# Minibinder design against a Dickeya substrate-binding domain-containing protein

Target sequence: SDNRLAGGLAADPLISLGVTRLAYIGGRQDGQASLERLAGFRQRLAHLGLPEPVVTDNPDYAYHSGYHAMCRLRQQHPMVEGVFCACDALAFGALDALRLTGGPACKVVGCDDTPQAAWEGYRLTTVRQPVELLVEQVMRHLQRVLGGESQQGETVRITPTLTVR

Starting binder: QAEYENELKLPPIDAKSDDLKDQLKELWEALKKFAKKLAGADDDDPDEESEAKAKKILKELAKGMLELAKAKGKPEIFDFFDEEDKKLLKQ

Predicted structure:
């Protein structure tokens, strides 16, 4: 699934900063998307010979869970310098925890590229699916068909991308 | 790298065929499968986040399809939407 690809992509901005002590802030323990993102993240790190990330599990994907997870992470694993969060809401909580409690710099990467990721107070690097490309290509295809124009087959390719901020 | 890419093959469509609705229904079914794959909701028991993502993608597709059909004067061309599909279009 694309969740494994997203997890792998999330490692790259952390690695490019020279950060090797990494963590993952996930959501629910049985969340399939979170498990797949973690798997991709771990696979990328293992491929590069980097240490296993510190993994956190939380009750949900809410802002407050990300905040509390970051607070615990800072206390229990102060050497962690980069964190991949399963979704942007968790990442916003983590960013606010870092800002409000101070301490060493820690890079945060999210997932989904929600509108708040671009807010000046967050400017969150995050993984996105360019779903708009799928919609655009399908609508173009159908517009021609419904206009009476037969269509040959086409291939639509959708790959997760990283929005760096 | 290539093994993680997601591709959807849009089938050829004969716009003048008597079975155009059937061809469009097949396209819609392919789109549903692909949206679930993109969202990570293609497992037997996907989590709520993956399901919500898949539904959001499908809502945008279905909404665009209906708007296009209306604009082209063919409002009934997608009357094959099932009850779950129709729920996606409700607010």
């Amino acid at each position: 699934s694309d969740n494994r690809l997203a997890g792998g992509l999330a490692a790259d901005p952390l690695i490019s900063l020279g950060v090797t002590r990494l963590a993952y802030i996930g959501g629910r323990q049985d969340g399939q998307a979170s498990l797949e993102r973690l798997a991709g993240f771990r696979q990328r790190l293992a491929h590069l010979g980097l240490p296993e990330p510190v993994v956190t599990d939380n009750p949900d994907y809410a802002y407050h869970s990300g905040y509390h997870a970051m607070c615990r992470l800072r206390q229990q694993h102060p050497m962690v310098e980069g964190v991949f969060c399963a979704c942007d809401a968790l990442a916003f909580g983590a960013l606010d925890a870092l800002r409000l409690t101070g301490g060493p710099a820690c890079k945060v990467v999210g997932c989904d590229d929600t509108p708040q990721a671009a807010w000046e107070g967050y400017r969150l690097t995050t993984v996105r699916q360019p779903v708009e490309l799928l919609v655009e290509q399908v609508m173009r295809h159908l517009q021609r068909v419904l206009g009476g124009e037969s269509q040959q087959g086409e291939t639509v390719r959708i790959t997760p991308t990283l929005t760096v901020r | 790298q290539a093994e993680y890419e997601n591709e959807l093959k849009l089938p050829p469509i004969d716009a003048k065929s008597d079975d155009l609705k059937d061809q469009l229904k097949e396209l819609w079914e392919a789109l549903k499968k692909f949206a679930k794959k993109l969202a990570g909701a293609d497992d037997d028991d996907p989590d709520e986040e993956s399901e919500a993502k898949a539904k959001k993608i499908l809502k945008e597709l279905a909404k665009g399809m209906l708007e296009l059909a209306k604009a082209k004067g063919k409002p009934e061309i997608f009357d094959f939407f099932d009850e779950e599909d129709k729920k996606l279009l409700k607010q």

All structures and binding effects here are computed predictions, not measurements.

## Trial 1: N6D, A39V

Problem: How do N6D and A39V affect the starting binder?

Solution: Predicted binding is essentially unchanged, so the parent, meaning the best design so far, stays. Loop residue Asp6 keeps its backbone hydrogen bond to target Ile158 but trades a hydrogen bond to target Asp2 for a like-charge approach. In helix 1, Val39 loses only a marginal contact.

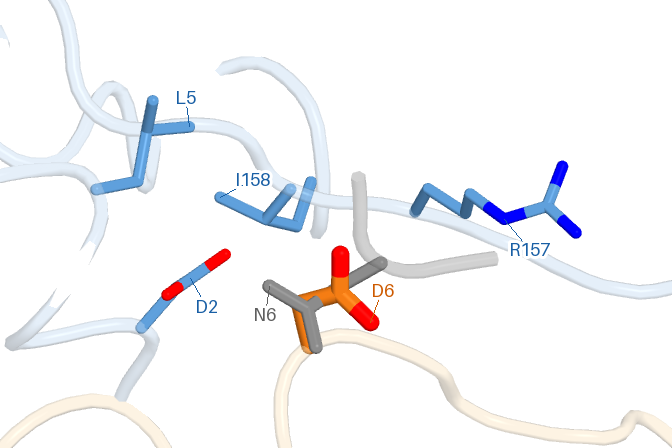
N6D near target Asp2 and Ile158, with the old side chain gray, the new orange and target residues blue. These views use one predicted model apiece and draw its polar contacts as dashes; the text counts only contacts that most of the models share.

## Trial 2: E7R, D14E, L68W

Problem: What follows from E7R, D14E and L68W?

Solution: They are predicted to impair binding. Strand residue Arg7 replaces a salt bridge to target Arg157 with a like-charge pairing, a plausible cause. Loop residue Glu14 loses the hydrogen bond to target Ser150. In helix 2, Trp68 additionally reaches target Met139, but binder Lys74 stops bonding to target Leu146.

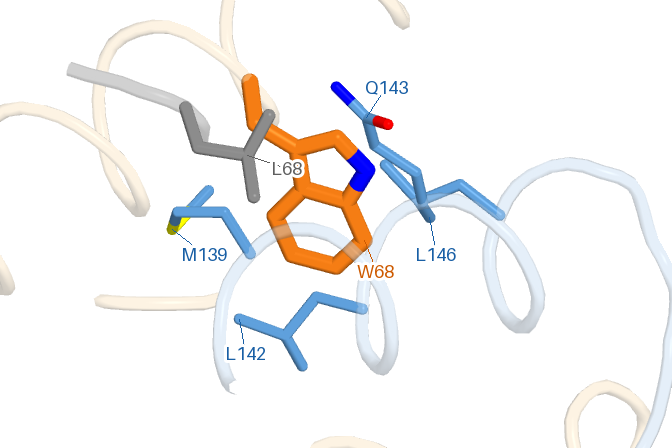
L68W beside target Met139, Leu142, Gln143 and Leu146.

## Trial 3: Y4M, A15V, E49R

Problem: Do Y4M, A15V and E49R alter predicted binding?

Solution: Not appreciably. In the loops, Met4 loses target Leu5, while Val15 adds packing on target Ser150. Arg49 in helix 2 gains a salt bridge to target Asp112 but now faces the like charge of Arg37. Either charge at 49 thus meets both a partner and an opponent.

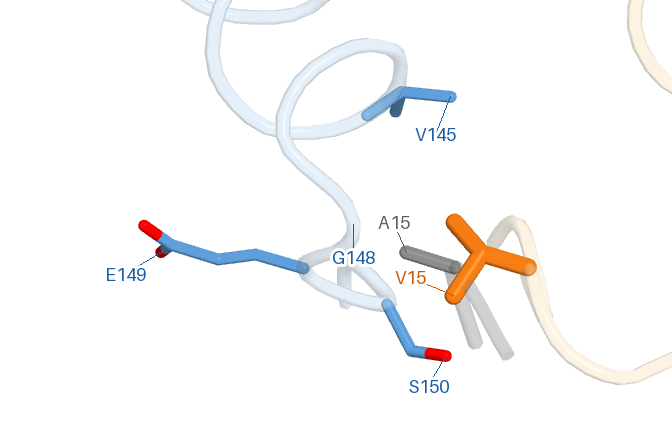
A15V beside target Val145, Gly148, Glu149 and Ser150.

## Trial 4: L10F, P12R, D14E

Problem: How does the binder fare with L10F, P12R and D14E?

Solution: It ties with the parent by the score. Strand residue Phe10 shifts its packing from target Glu154 to Val138, keeping the backbone pairing. In the following loop, Arg12 loses target Gly153, and Glu14 this time preserves the bond to target Ser150.

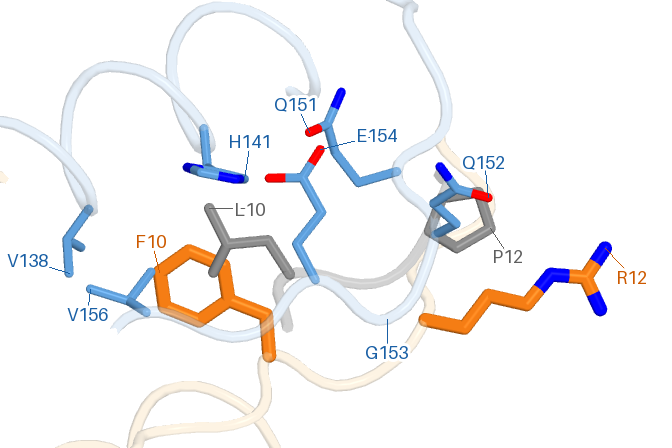
L10F and P12R near target Val138, His141, Gln152 and Val156.

## Trial 5: E7S, M65L, K74S

Problem: What do E7S, M65L and K74S do?

Solution: The variant is inferior by the score. Ser7 gives up the salt bridge to target Arg157 and packing on Thr155. Loop residue Ser74 no longer bonds to the backbone of target Leu146. Leu65 in helix 2 keeps methionine's contacts, so the two serines are the likelier causes.

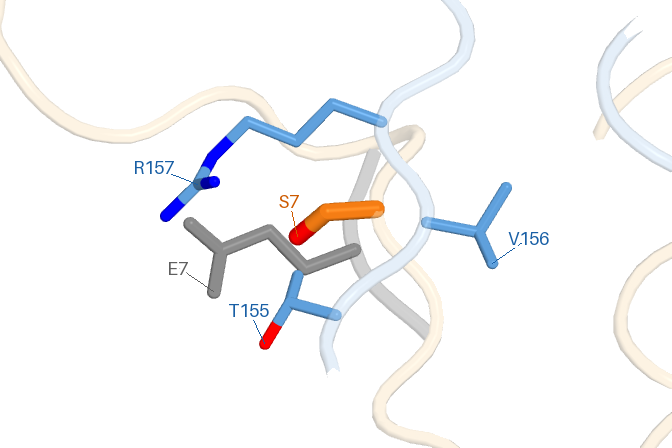
E7S beside target Thr155, Val156 and Arg157.

## Trial 6: E7Y, L38A, K74A

Problem: Where do E7Y, L38A and K74A leave the design?

Solution: Together they are predicted to impair binding. Tyr7 keeps its packing without the salt bridge, Ala38 in helix 1 only grazes target Ile158, and Ala74 cannot bond to target Leu146. A new salt bridge from binder Asp45 to target Arg28 apparently fails to compensate.

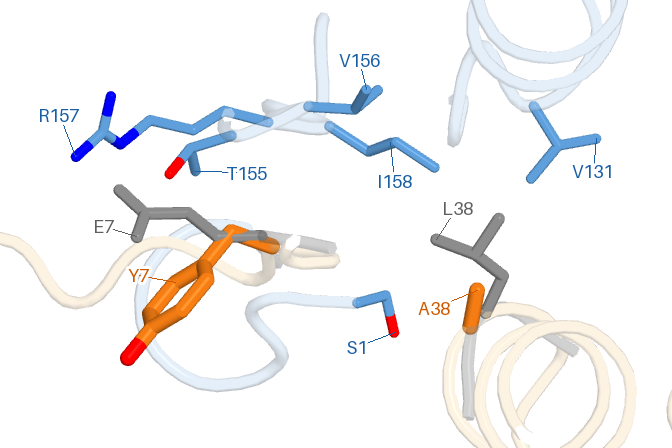
E7Y and L38A near target Arg157 and Ile158, with the old binder overlaid on the new pose.

## Trial 7: K9L, D14Q

Problem: What is the effect of K9L with D14Q?

Solution: The score hardly moves. Leu9 in the strand packs against target Gly153 and Glu154, where lysine made little contact. Gln14 loses the hydrogen bond to target Ser150. These changes may cancel, or both may be minor.

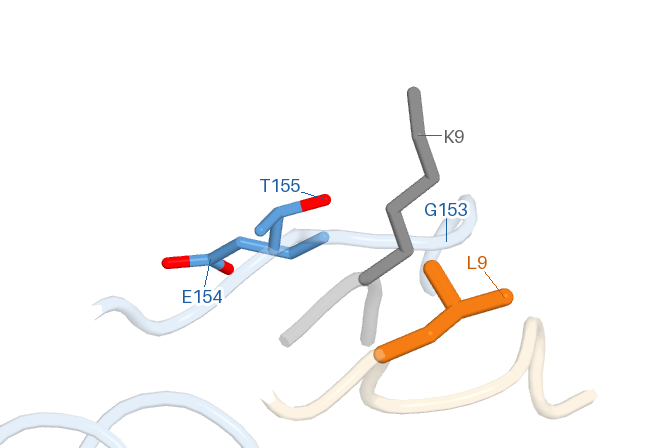
K9L beside target Gly153, Glu154 and Thr155.

## Trial 8: L10R, L38S, L68H

Problem: How do L10R, L38S and L68H compare with the parent?

Solution: They are predicted to impair binding severely, and no reliable bound arrangement emerges. The parent's Leu10, Leu38 and Leu68 rest against target Val156, Ile158 and Leu142, respectively. Polar replacements probably suit these hydrophobic surfaces poorly, though no single substitution can be blamed.

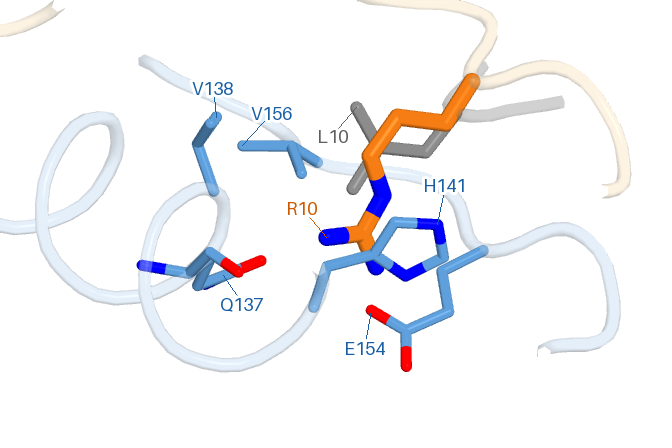
L10R near target Val138, His141 and Val156, with the variant overlaid on the parent's pose.

## Trial 9: K9A, L27F

Problem: What happens with K9A and L27F?

Solution: Predicted binding holds steady. Ala9 stays peripheral. In helix 1, Phe27 extends from target Leu142 to Val138 and His141, and binder Pro11 gains a backbone hydrogen bond to that histidine. The ring appears to fit without a net benefit.

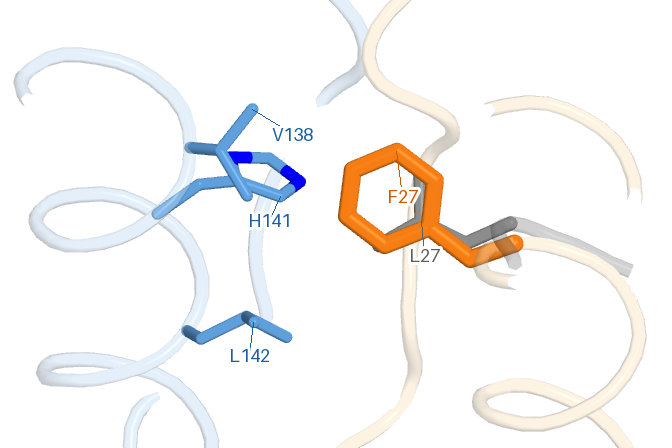
L27F beside target Val138, His141 and Leu142.

## Trial 10: E7M, I57Y

Problem: Do E7M and I57Y change the score?

Solution: The variant is level with the parent. Met7 packs on target Thr155 and Arg157 without a salt bridge, suggesting that the bridge is dispensable here. Tyr57 in helix 2 covers target Val131, as isoleucine does.

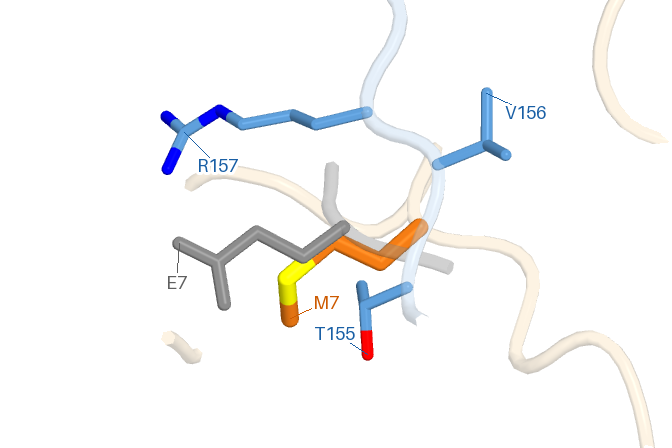
E7M beside target Thr155, Val156 and Arg157.

## Trial 11: E5S, L8F, E49Y

Problem: What results from E5S, L8F and E49Y?

Solution: They are predicted to improve binding, and all carry forward into a new parent. Loop residue Ser5 surrenders a salt bridge to target Arg157, while strand residue Phe8 adds packing on target Leu134. Tyr49 loses the bridge to target Arg37 but packs on Tyr61 and Cys87 and hydrogen-bonds to Asp112. A neutral ring plausibly suits this mixed-charge site, although its contribution is not isolated.

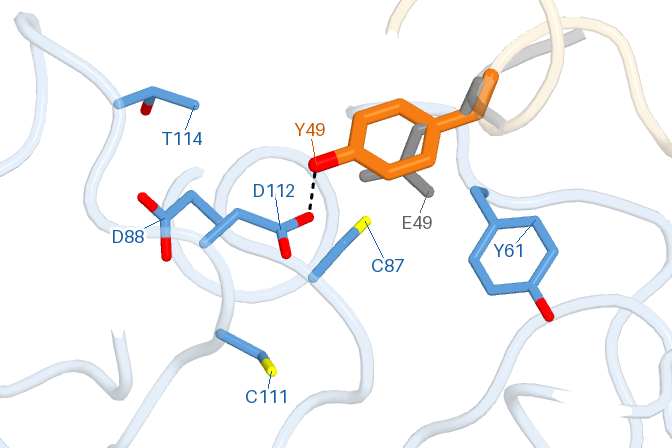
E49Y near target Tyr61, Cys87 and Asp112, with the old binder overlaid on the new pose.

## Trial 12: P12L, A15H

Problem: How does this parent respond to P12L and A15H?

Solution: Predicted binding stays about the same. Leu12 shifts from target Gln152 and Gly153 to Gln151. His15 keeps target Val145 and Gly148 but loses Glu149 and the backbone bond to Ser150. This binder loop seems to tolerate rearrangement.

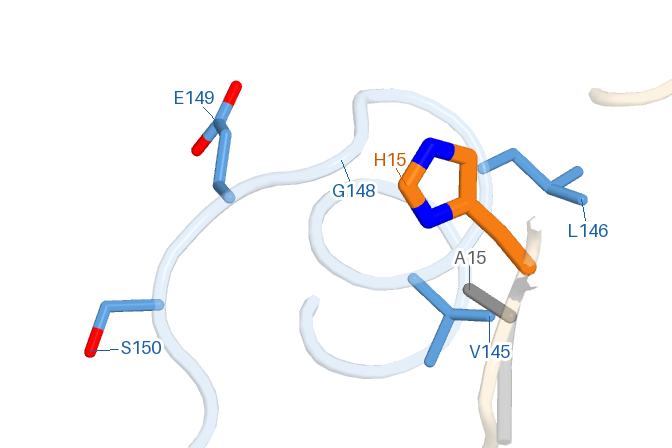
A15H near target Val145, Gly148 and Ser150.

## Trial 13: Y4D, N6P

Problem: What do the loop substitutions Y4D and N6P bring?

Solution: The variant is superior by the score and becomes the parent, retaining both. Neither Tyr4 nor Asp4 makes lasting target contact. Pro6 preserves packing on target Asp2 and backbone pairing with Ile158, while binder Ser5 gains a hydrogen bond to target Thr159. Proline may stiffen the loop favorably, but Asp4 could also contribute.

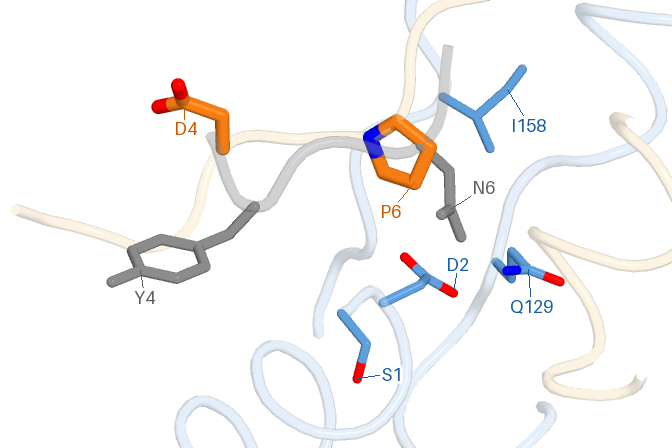
N6P and Y4D near target Ser1, Asp2, Gln129 and Ile158.

## Trial 14: P6L, L68V

Problem: Does predicted binding shift with P6L and L68V?

Solution: It barely moves. Leu6 keeps proline's contacts, which argues against rigidity being essential. Val68 exchanges target Leu146 for Met139 while staying on Leu142 and Gln143, so a smaller hydrophobic side chain appears acceptable.

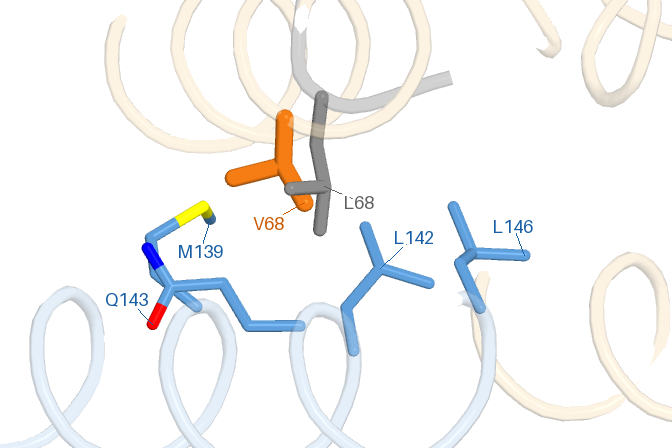
L68V beside target Met139, Leu142, Gln143 and Leu146.

## Trial 15: L38N, K72V

Problem: How do L38N and K72V perform?

Solution: The pair is inferior by the score. Asn38 hydrogen-bonds to target Gln129 but loses leucine's packing on Gln129 and Ile158. Val72 in helix 2 still touches target Leu146. Lost hydrophobic cover at 38 is the likelier cause, consistent with the alanine and serine variants.

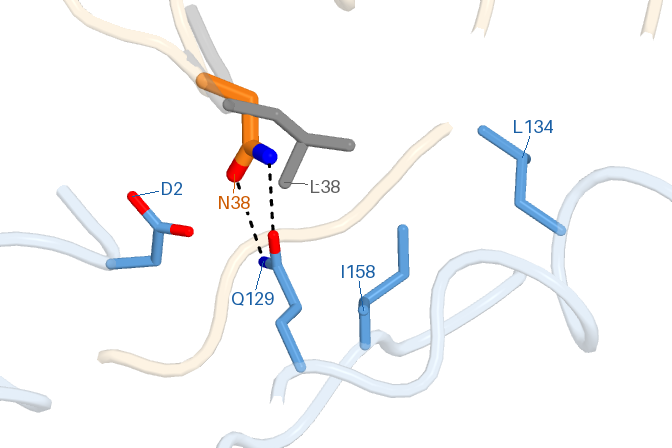
L38N near target Gln129, Leu134 and Ile158.

## Trial 16: E7T, F34A

Problem: What comes of E7T with F34A?

Solution: The prediction is impaired binding. Thr7 retains packing but no salt bridge, and binder Ser5 loses target Thr159. Ala34 in helix 1 abandons target Leu134 and Ile158. Since Met7 manages without the bridge, removing the aromatic ring is the stronger suspect.

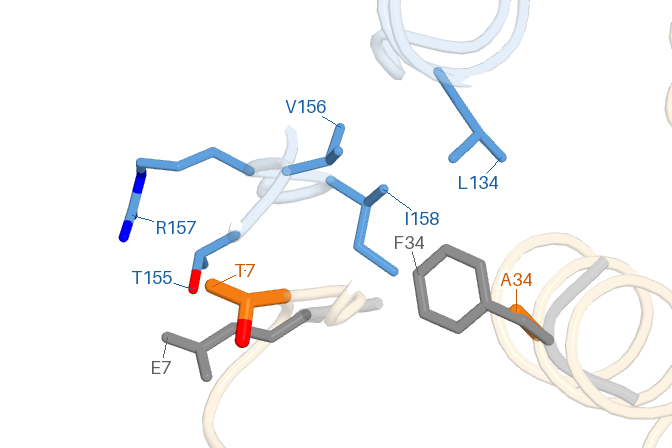
E7T and F34A near target Leu134, Thr155, Arg157 and Ile158.

## Trial 17: P12V, A69I

Problem: What difference do P12V and A69I make?

Solution: Little, by the score. Val12 keeps target Gln152 but loses Gly153. In helix 2, Ile69 loses alanine's faint contact with target Leu146, suggesting that its added bulk goes unused at the interface.

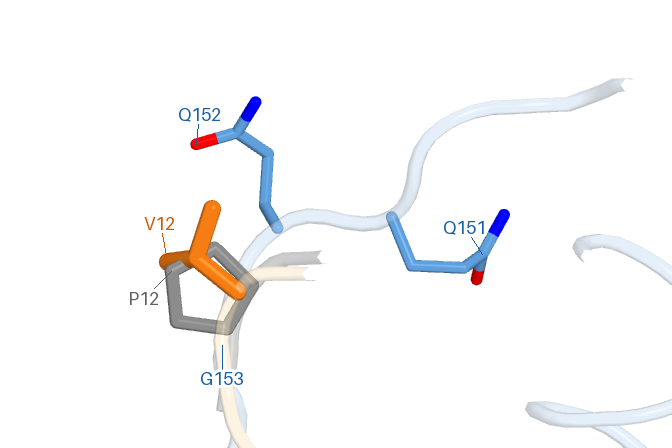
P12V beside target Gln151, Gln152 and Gly153.

## Trial 18: P12A, L61F

Problem: How do P12A and L61F affect the design?

Solution: Predicted binding matches the parent's. Ala12 still touches target Gln152. Phe61 in helix 2 adds target Leu134 to Val135 and Val138, while binder Leu10 loses target Val156, so packing may simply be redistributed.

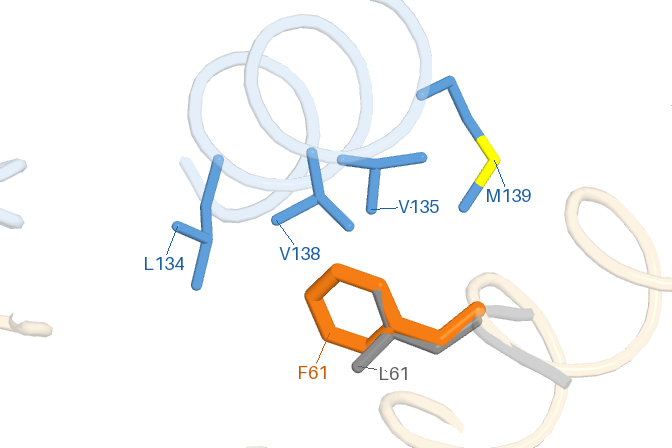
L61F beside target Leu134, Val135, Val138 and Met139.

## What this target wants from a binder

The best design comes from trial 13 and carries Y4D, E5S, N6P, L8F and E49Y. It is far superior to the start by the score, with a confidently predicted interface.

Final binder: QAEDSPEFKLPPIDAKSDDLKDQLKELWEALKKFAKKLAGADDDDPDEYSEAKAKKILKELAKGMLELAKAKGKPEIFDFFDEEDKKLLKQ

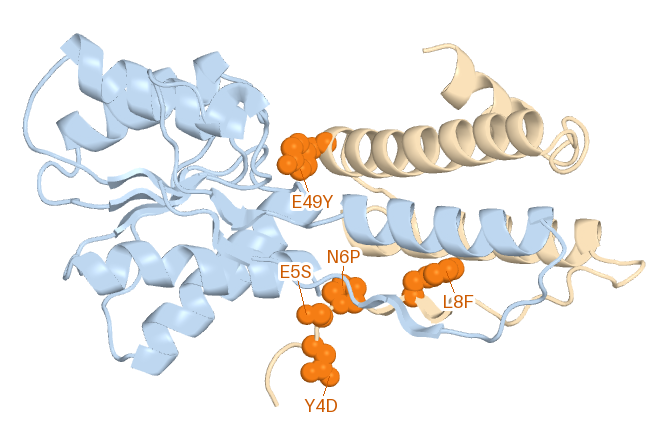
The final complex, with the target pale blue, the binder pale orange and side chains differing from the start as orange spheres.

The predictions favor a binder that pairs its backbone with target Glu154, Val156 and Ile158 through positions 10, 8 and 6, while covering the neighboring target helix from Val131 to Leu146. Hydrophobic binder residues supply most of that cover: Phe8, Leu10, Leu27, Leu31, Phe34, Leu38, Ile57, Leu61, Met65 and Leu68. Aromatic replacements at 10, 27, 57 and 61 appear tolerated without a gain.

Among the binder's polar contacts, the models favor Tyr49 beside target Asp112, Ser5 near target Thr159, glutamate or methionine at 7, and Lys74 reaching the backbone of target Leu146. Binder positions 9, 12, 14 and 15 are permissive.

The predictions discourage shrinking binder residues 34 or 38, making 10, 38 or 68 polar, shortening Lys74, and placing arginine at 7 against target Arg157. Because every trial combines substitutions, these individual preferences remain inferences.